Engineer: The target is the autoproteolytic subunit of translesion error-prone DNA polymerase V from Methylophilus.

Target sequence: MQHVIPICQQPSVVLIPFFEGKVRAGQSRFASAAQDYEMKALDLNELLITDPPATFIVQVAKEADSMIDAGIFPGSKLIVNKALGPKAKSSNIVIAIVDGEFVVKRLYKRLKVVRLLSENKAKAYPPIEFSEGQELVIWGVVQHVIHSFD

Starting binder sequence: GSRHRLKKSIEVILPESDKETLLSFFAGGPTVRMSFEFDIDESEESIRERFFAEARRRVPGSSDANLERAADLLAELAQLGAKSVRNKLARNQ

Folding the sequences together gives this model.
């Protein structure tokens, strides 16, 4: 049983530093609903990023298919909140470090049981089990996935 | 080199300017891709300083503040990855 396929052949993380741009609320008086729509133009930084200093974007490797049924495909980009890593909760999708590799998995944490779960119905990826006293290192919590179609 | 030198790499994508990080990532704007190699025993400060120097050469259009943030993150990830490798090696002895 294989763990998550590494993002690349050498252990590596593809990161893009992201700086939140200033968001200015549009405000104009207008007589129609079209004006309201235009003044509320979507700012993706504001929509997707709730904690800018702690937020990073990573890319899922082309061979990484362990989370397909969670909507995370090879080549997807993930918006990750690093500050949430230490307080990650059961059912969060996390970036964890396991045996020198950064992996994307679903966290299962109840009572004393801690597991990292894959979500791919077509392929068996065994849970990663953690013994009592074994450290689980969670770097961050995945908040959004963005997948682009060619 | 050293008697026992294990190395790892981290790939990083940096935008060419401070203003378009998200849009550059999704819209295919101008970026610089870097593969940064380090020894698993290298200090966090050495990693941070080497990465910052390389990033400043590769991305002259980015502010020092942006590159410092990237270097802090890279050094943290490198240390986490290195610690994980060392722990795996210790278990396999």
């Amino acid at each position: 049983m294989q763990h998550v396929i590494p993002i690349c052949q050498q252990p590596s993380v593809v990161l893009i530093p992201f700086f939140e741009g200033k968001v200015r609320a549009g405000q104009s008086r207008f007589a129609s609903a079209a004006q309201d729509y235009e003044m509320k133009a979507l700012d993706l930084n504001e929509l997707l990023i709730t904690d800018p200093p702690a937020t990073f974007i990573v890319q899922v490797a082309k061979e990484a298919d362990s989370m397909i049924d969670a909507g995370i495909f090879p080549g997807s980009k993930l918006i990750v909140n690093k500050a949430l890593g230490p307080k990650a909760k059961s059912s969060n999708i996390v970036i964890a470090i396991v045996d020198g590799e950064f992996v994307v998995k679903r966290l299962y944490k109840r009572l004393k049981v801690v597991r990292l779960l894959s979500e791919n119905k077509a392929k068996a990826y065994p849970p990663i089990e953690f013994s009592e006293g074994q450290e689980l290192v969670i770097w961050g919590v995945v908040q959004h996935v963005i997948h682009s179609f060619d | 080199g050293s008697r026992h030198r294990l190395k790892k790499s981290i790939e990083v994508i940096l935008p060419e300017s401070d203003k378009e990080t998200l849009l550059s990532f999704f819209a295919g704007g101008p970026t610089v891709r870097m593969s940064f190699e380090f020894d698993i025993d290298e200090s966090e400060e050495s990693i941070r300083e080497r990465f910052f120097a390389e990033a400043r050469r590769r991305v002259p259009g980015s502010s020092d503040a942006n590159l410092e943030r990237a270097a802090d993150l890279l050094a943290e990830l490198a240390q986490l990855g290195a610690k994980s490798v060392r722990n795996k090696l210790a278990r396999n002895q």

Analyst: All structures and binding outcomes here are computed predictions rather than measurements.

Engineer: Up, down, or flat: predicted binding after S9R, in the binder's first strand?

Analyst: Far down. S9 has no stable contact with the target, yet with arginine there the binder cannot be placed reliably. The contacts don't explain this result.

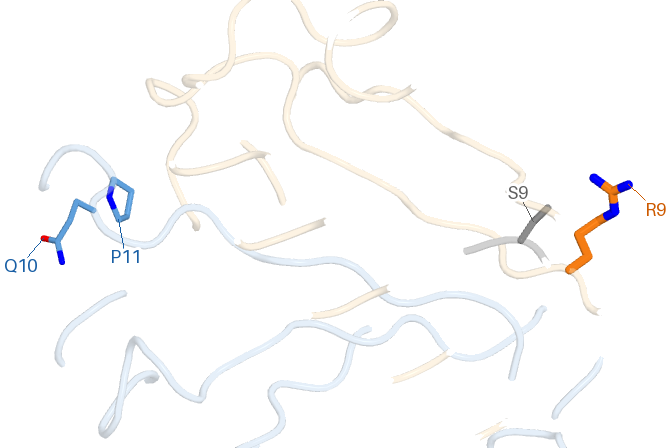
S9R near target Q10 and P11, with the old side chain gray, the new one orange and target residues blue. The close-ups each come from a single predicted structure, whose polar contacts are dashed; the text counts only contacts that most of the models share.

Engineer: Any binding benefit from T21F, in a binder loop?

Analyst: None. It's a severe predicted liability. T21 makes no lasting target contact, and the mutant has no dependable binding mode. The loop may not accommodate a large ring, but that is a guess.

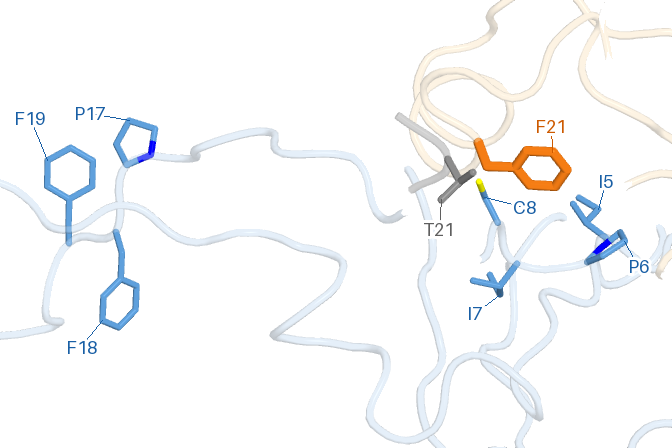
T21F, with target residues including I5, I7, F18 and F19.

Engineer: Would L73F, in the binder's third helix, be a gain or a loss?

Analyst: A large predicted loss. L73 rests against target F56 and W139, while the mutant finds no convincing placement. Aromatic neighbours might seem to invite another ring, but phenylalanine is bulkier and more rigid than leucine and may not fit.

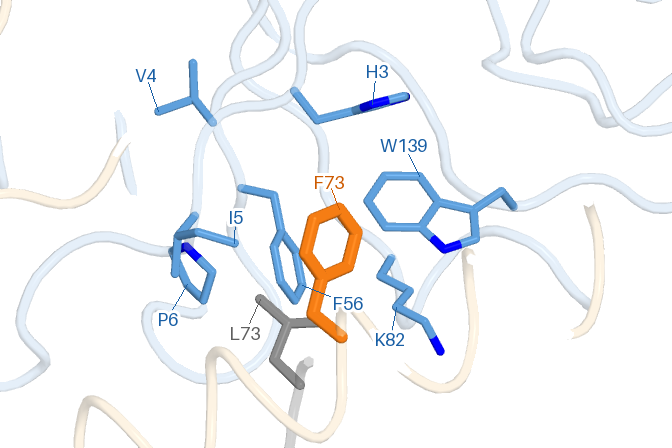
L73F, with target residues including F56, K82 and W139.

Engineer: Judge L22E, in the binder's first helix: does binding drop?

Analyst: Yes, it is predicted to drop sharply. L22 lies against target L44, and with glutamate the bound arrangement becomes uncertain. The likely cost is stripping water from a charged group beside a hydrophobic surface.

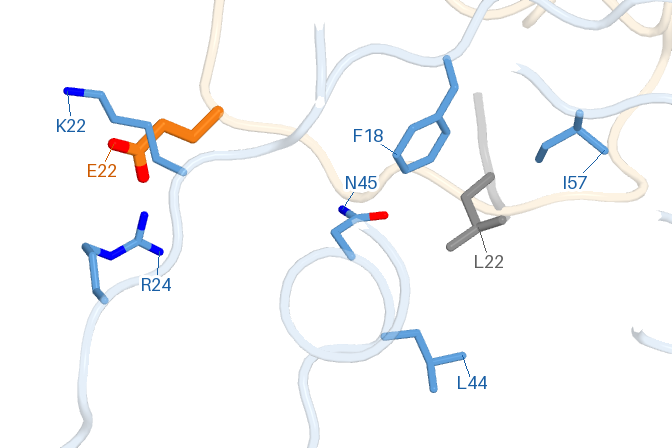
L22E overlaid on the earlier design's pose, with target residues including L44, N45 and I57.

Engineer: What does G81L, in the binder's third helix, do to affinity?

Analyst: It raises predicted affinity. Glycine only grazes target G100 and F102, whereas leucine sits against both and reaches I97, probably filling an empty space. The binder also shifts, gaining contacts with target V14, L15 and I57, while binder L73 leaves target W139 and binder E76 loses its packing against target K82. This mutant becomes the best design so far.

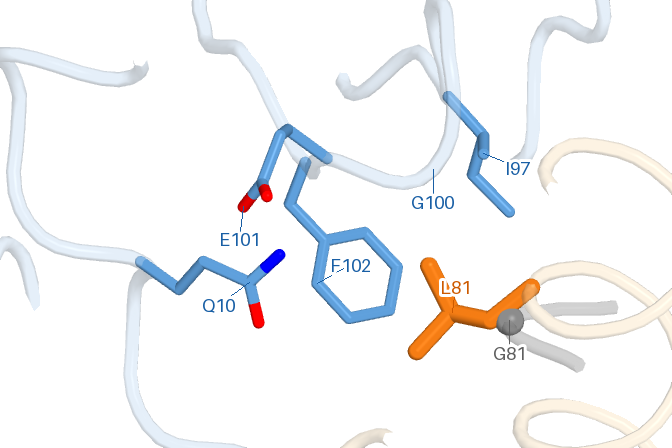
G81L, with target residues including I97, G100 and F102.

Engineer: With G81L kept, is the binder predicted to bind more strongly with A70I in the same helix?

Analyst: No, it appears comparable. Alanine just brushes target L15, and isoleucine meets target P6 and C8. But the binder moves, and its V12, I13 and L22 lose contacts while L23 gains one. The changes may cancel, and A70 stays.

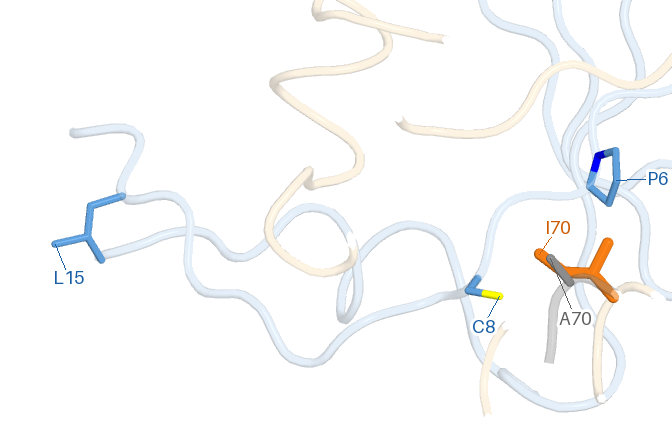
A70I, with target P6, C8 and L15.

Engineer: Is binding up, down, or flat after E76M, further along that helix?

Analyst: Down, in the prediction. E76 forms a salt bridge with target K82. Methionine still touches that lysine but cannot pair with its charge, and the shifted binder loses contacts with target V14, L15 and I57. Packing seems a poor replacement for the charge pair.

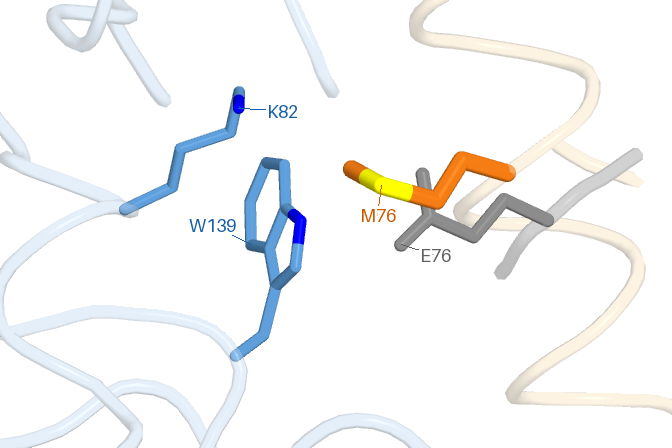
E76M, with target K82 and W139.

Engineer: Any benefit from S84F, also in the binder's third helix?

Analyst: None. Predicted binding suffers badly. S84 hydrogen-bonds to the backbone of target D99 and G100, and the mutant has no reliable docking arrangement. A phenylalanine side chain cannot make those bonds and probably crowds the target loop.

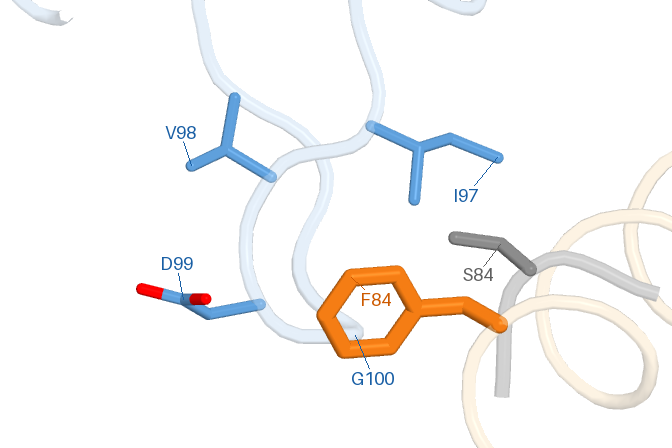
S84F, with target I97, V98, D99 and G100.

Engineer: Would S84P be a gain or a loss?

Analyst: A large predicted loss. Proline touches target G100, but the hydrogen bonds disappear and the binder shifts, trading contacts elsewhere. Proline can distort a helix, though the missing bonds are a plausible cause shared with S84F.

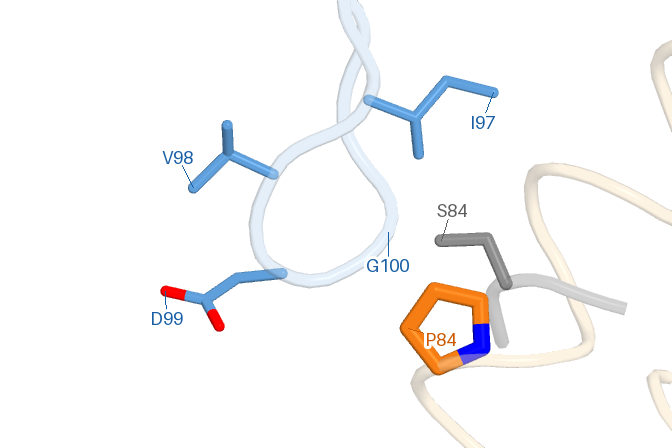
S84P, with target residues I97 through G100.

Engineer: Judge L77T, in that same helix: does binding drop?

Analyst: No, predicted binding climbs. Leucine contacts target V13, F102 and W139. Threonine keeps both aromatic partners and adds a hydrogen bond to W139, whose ring NH can pair with a hydroxyl. That bond may outweigh the contacts lost with target V13, V14 and L15 as the binder resettles. The best design so far now carries G81L and L77T.

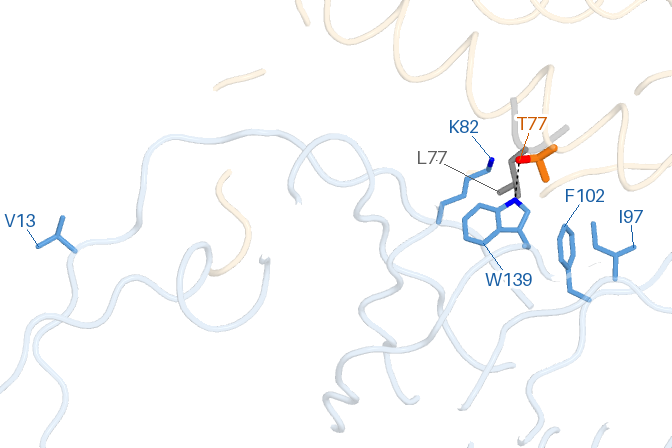
L77T, with target residues including V13, F102 and W139.

Engineer: What does P15D, in the binder's first strand, do to affinity?

Analyst: It lowers predicted affinity. Proline only skims target I7, aspartate finds no steady partner, and binder F26 loses touch with target I79. Proline's rigidity may help hold the local shape, but the contacts leave the cause unclear.

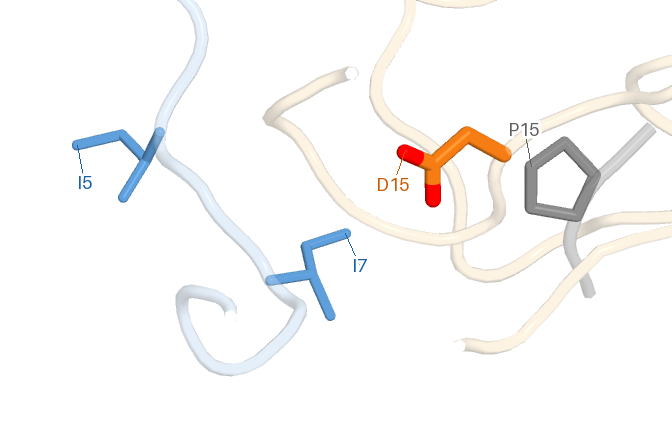
P15D, with target I5 and I7.

Engineer: Is the binder's L81V mutant predicted to bind more strongly?

Analyst: No, it appears comparable. Valine covers the same target residues, I97, G100 and F102. Binder S84 gains contacts with target I97, while binder K8 loses its hydrogen bond to target G100. Either branched hydrophobic side chain seems sufficient, and leucine stays.

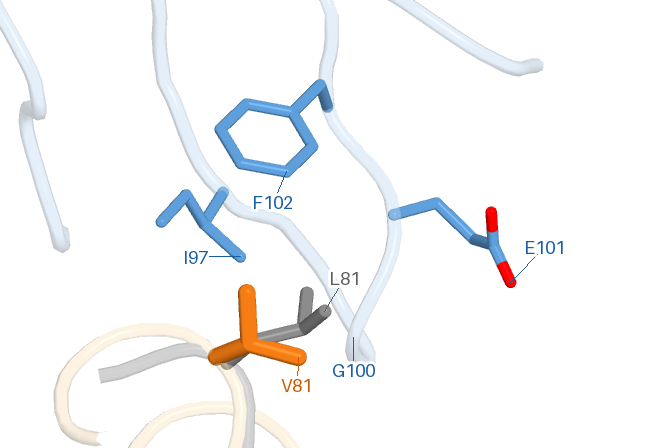
L81V, with target I97, G100, E101 and F102.

Engineer: Up, down, or flat after D18H, in a binder loop?

Analyst: Predicted binding is flat. Aspartate hardly reaches target Q9, and histidine holds no stable contact, so there seems little at stake. D18 remains.

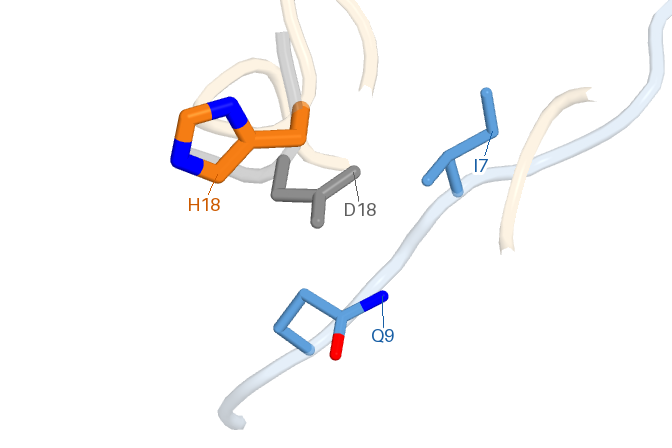
D18H, with target I7 and Q9.

Engineer: Any binding benefit from F26L, in the binder's first helix?

Analyst: Yes, a predicted benefit. Phenylalanine contacts target I57, K77, I79 and I146, and leucine keeps only I146. The binder shifts, bringing its R91 against target Q134. The smaller side chain may let it seat better, though the local contacts alone don't explain the gain. F26L joins the best design so far.

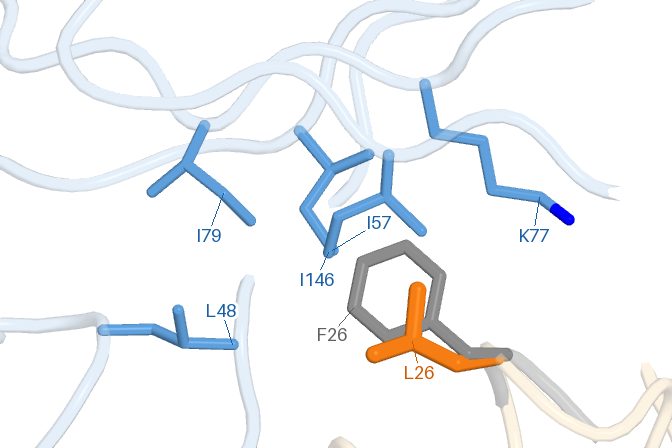
F26L, with target residues including I57, K77, I79 and I146.

Engineer: Would L22H, a turn earlier in that helix, be a gain or a loss?

Analyst: Neither, by the prediction. L22 now lies against target L48, I49 and I57. Histidine keeps the last two and hydrogen-bonds to the backbone of target T55, while binder L23 and L26 gain contacts. Unlike glutamate, tried on the starting design, a mostly neutral ring may be tolerable on this hydrophobic patch. Leucine is retained.

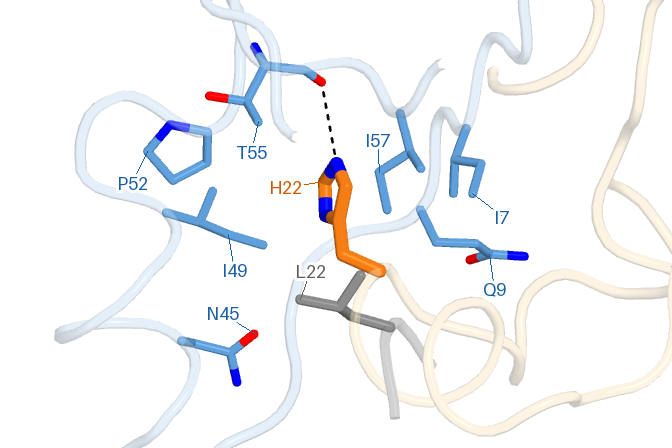
L22H, with target residues including I49, T55 and I57.

Engineer: Judge K83N, in the binder's third helix: does binding drop?

Analyst: No, it is predicted to hold steady. Lysine's salt bridge to target E135 disappears, and asparagine makes no lasting contact in its place. Salt bridges exposed to water often contribute little, which may apply here. The substitution is not carried forward.

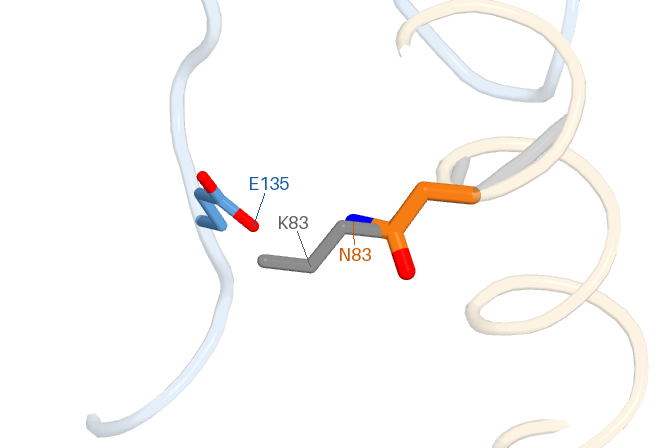
K83N, with target E135.

Engineer: What does the binder substitution S84Y do to affinity?

Analyst: It lowers predicted affinity greatly. Serine bonds to the backbone of target D99 and G100, whereas tyrosine leaves no trustworthy bound arrangement. Tyrosine has a hydroxyl too, but at the far end of a ring, presumably out of position for those bonds.

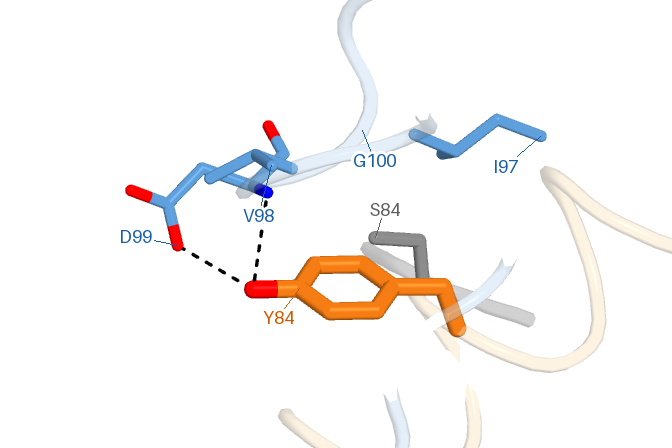
S84Y, with target I97, V98, D99 and G100.

Engineer: Is V85F, at the next binder position, predicted to strengthen binding?

Analyst: No, it appears comparable. Valine scarcely meets target G100. Phenylalanine rests against it, and binder L26 picks up target K77. There seems to be room for a ring, but no reward, so V85 stays.

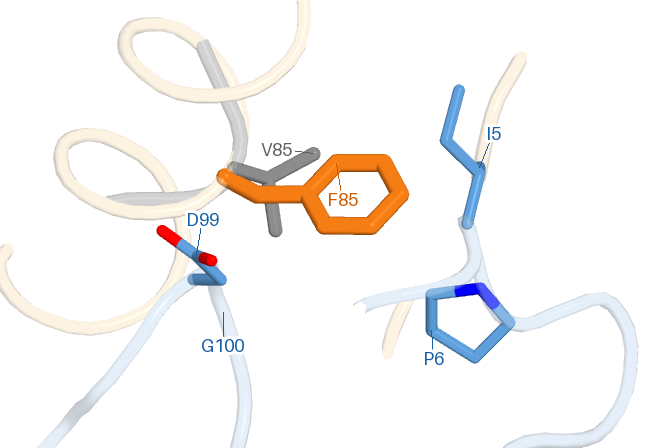
V85F with the old binder overlaid on the new pose, showing target I5, P6, D99 and G100.

Engineer: Which design is best overall?

Analyst: The one with F26L, L77T and G81L, predicted to bind far better than the start, with a confidently modelled interface.

Final sequence: GSRHRLKKSIEVILPESDKETLLSFLAGGPTVRMSFEFDIDESEESIRERFFAEARRRVPGSSDANLERAADLLAETAQLLAKSVRNKLARNQ

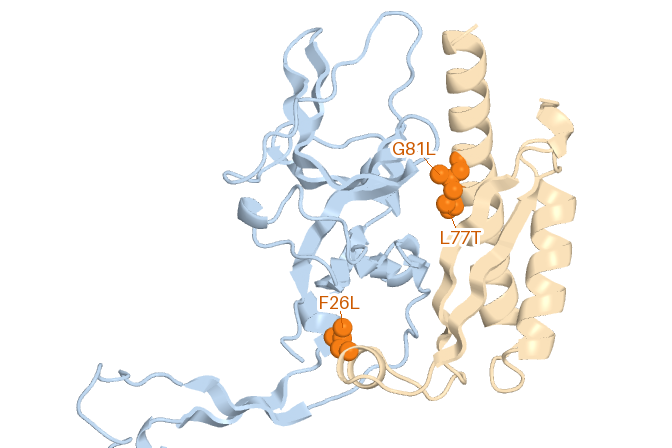
The whole final complex, with the target pale blue, the binder pale orange and side chains that differ from the start as orange spheres.

Engineer: What does this target want from a binder?

Analyst: The predictions favor a closely fitted third helix: leucine at 73 against target F56, threonine at 77 bonding to target W139, and leucine or valine at 81 over target I97 and F102. They also favor serine at 84 for the target's D99 and G100 backbone, and glutamate at 76 opposite target K82. The salt bridge from binder K83 appears dispensable.

In the first helix, they favor leucine or histidine at 22 against target I49 and I57, and leucine over phenylalanine at 26, beside target I146. The binder's first strand also pairs with the target, through a backbone hydrogen bond from its E11 to target V4, though no substitution tests that contact.

The predictions argue against glutamate at binder position 22, aromatic bulk at 21, 73 or 84, proline at 84, methionine at 76, arginine at 9 and aspartate at 15. Extra contact alone, as at 70 and 85, brings no predicted gain.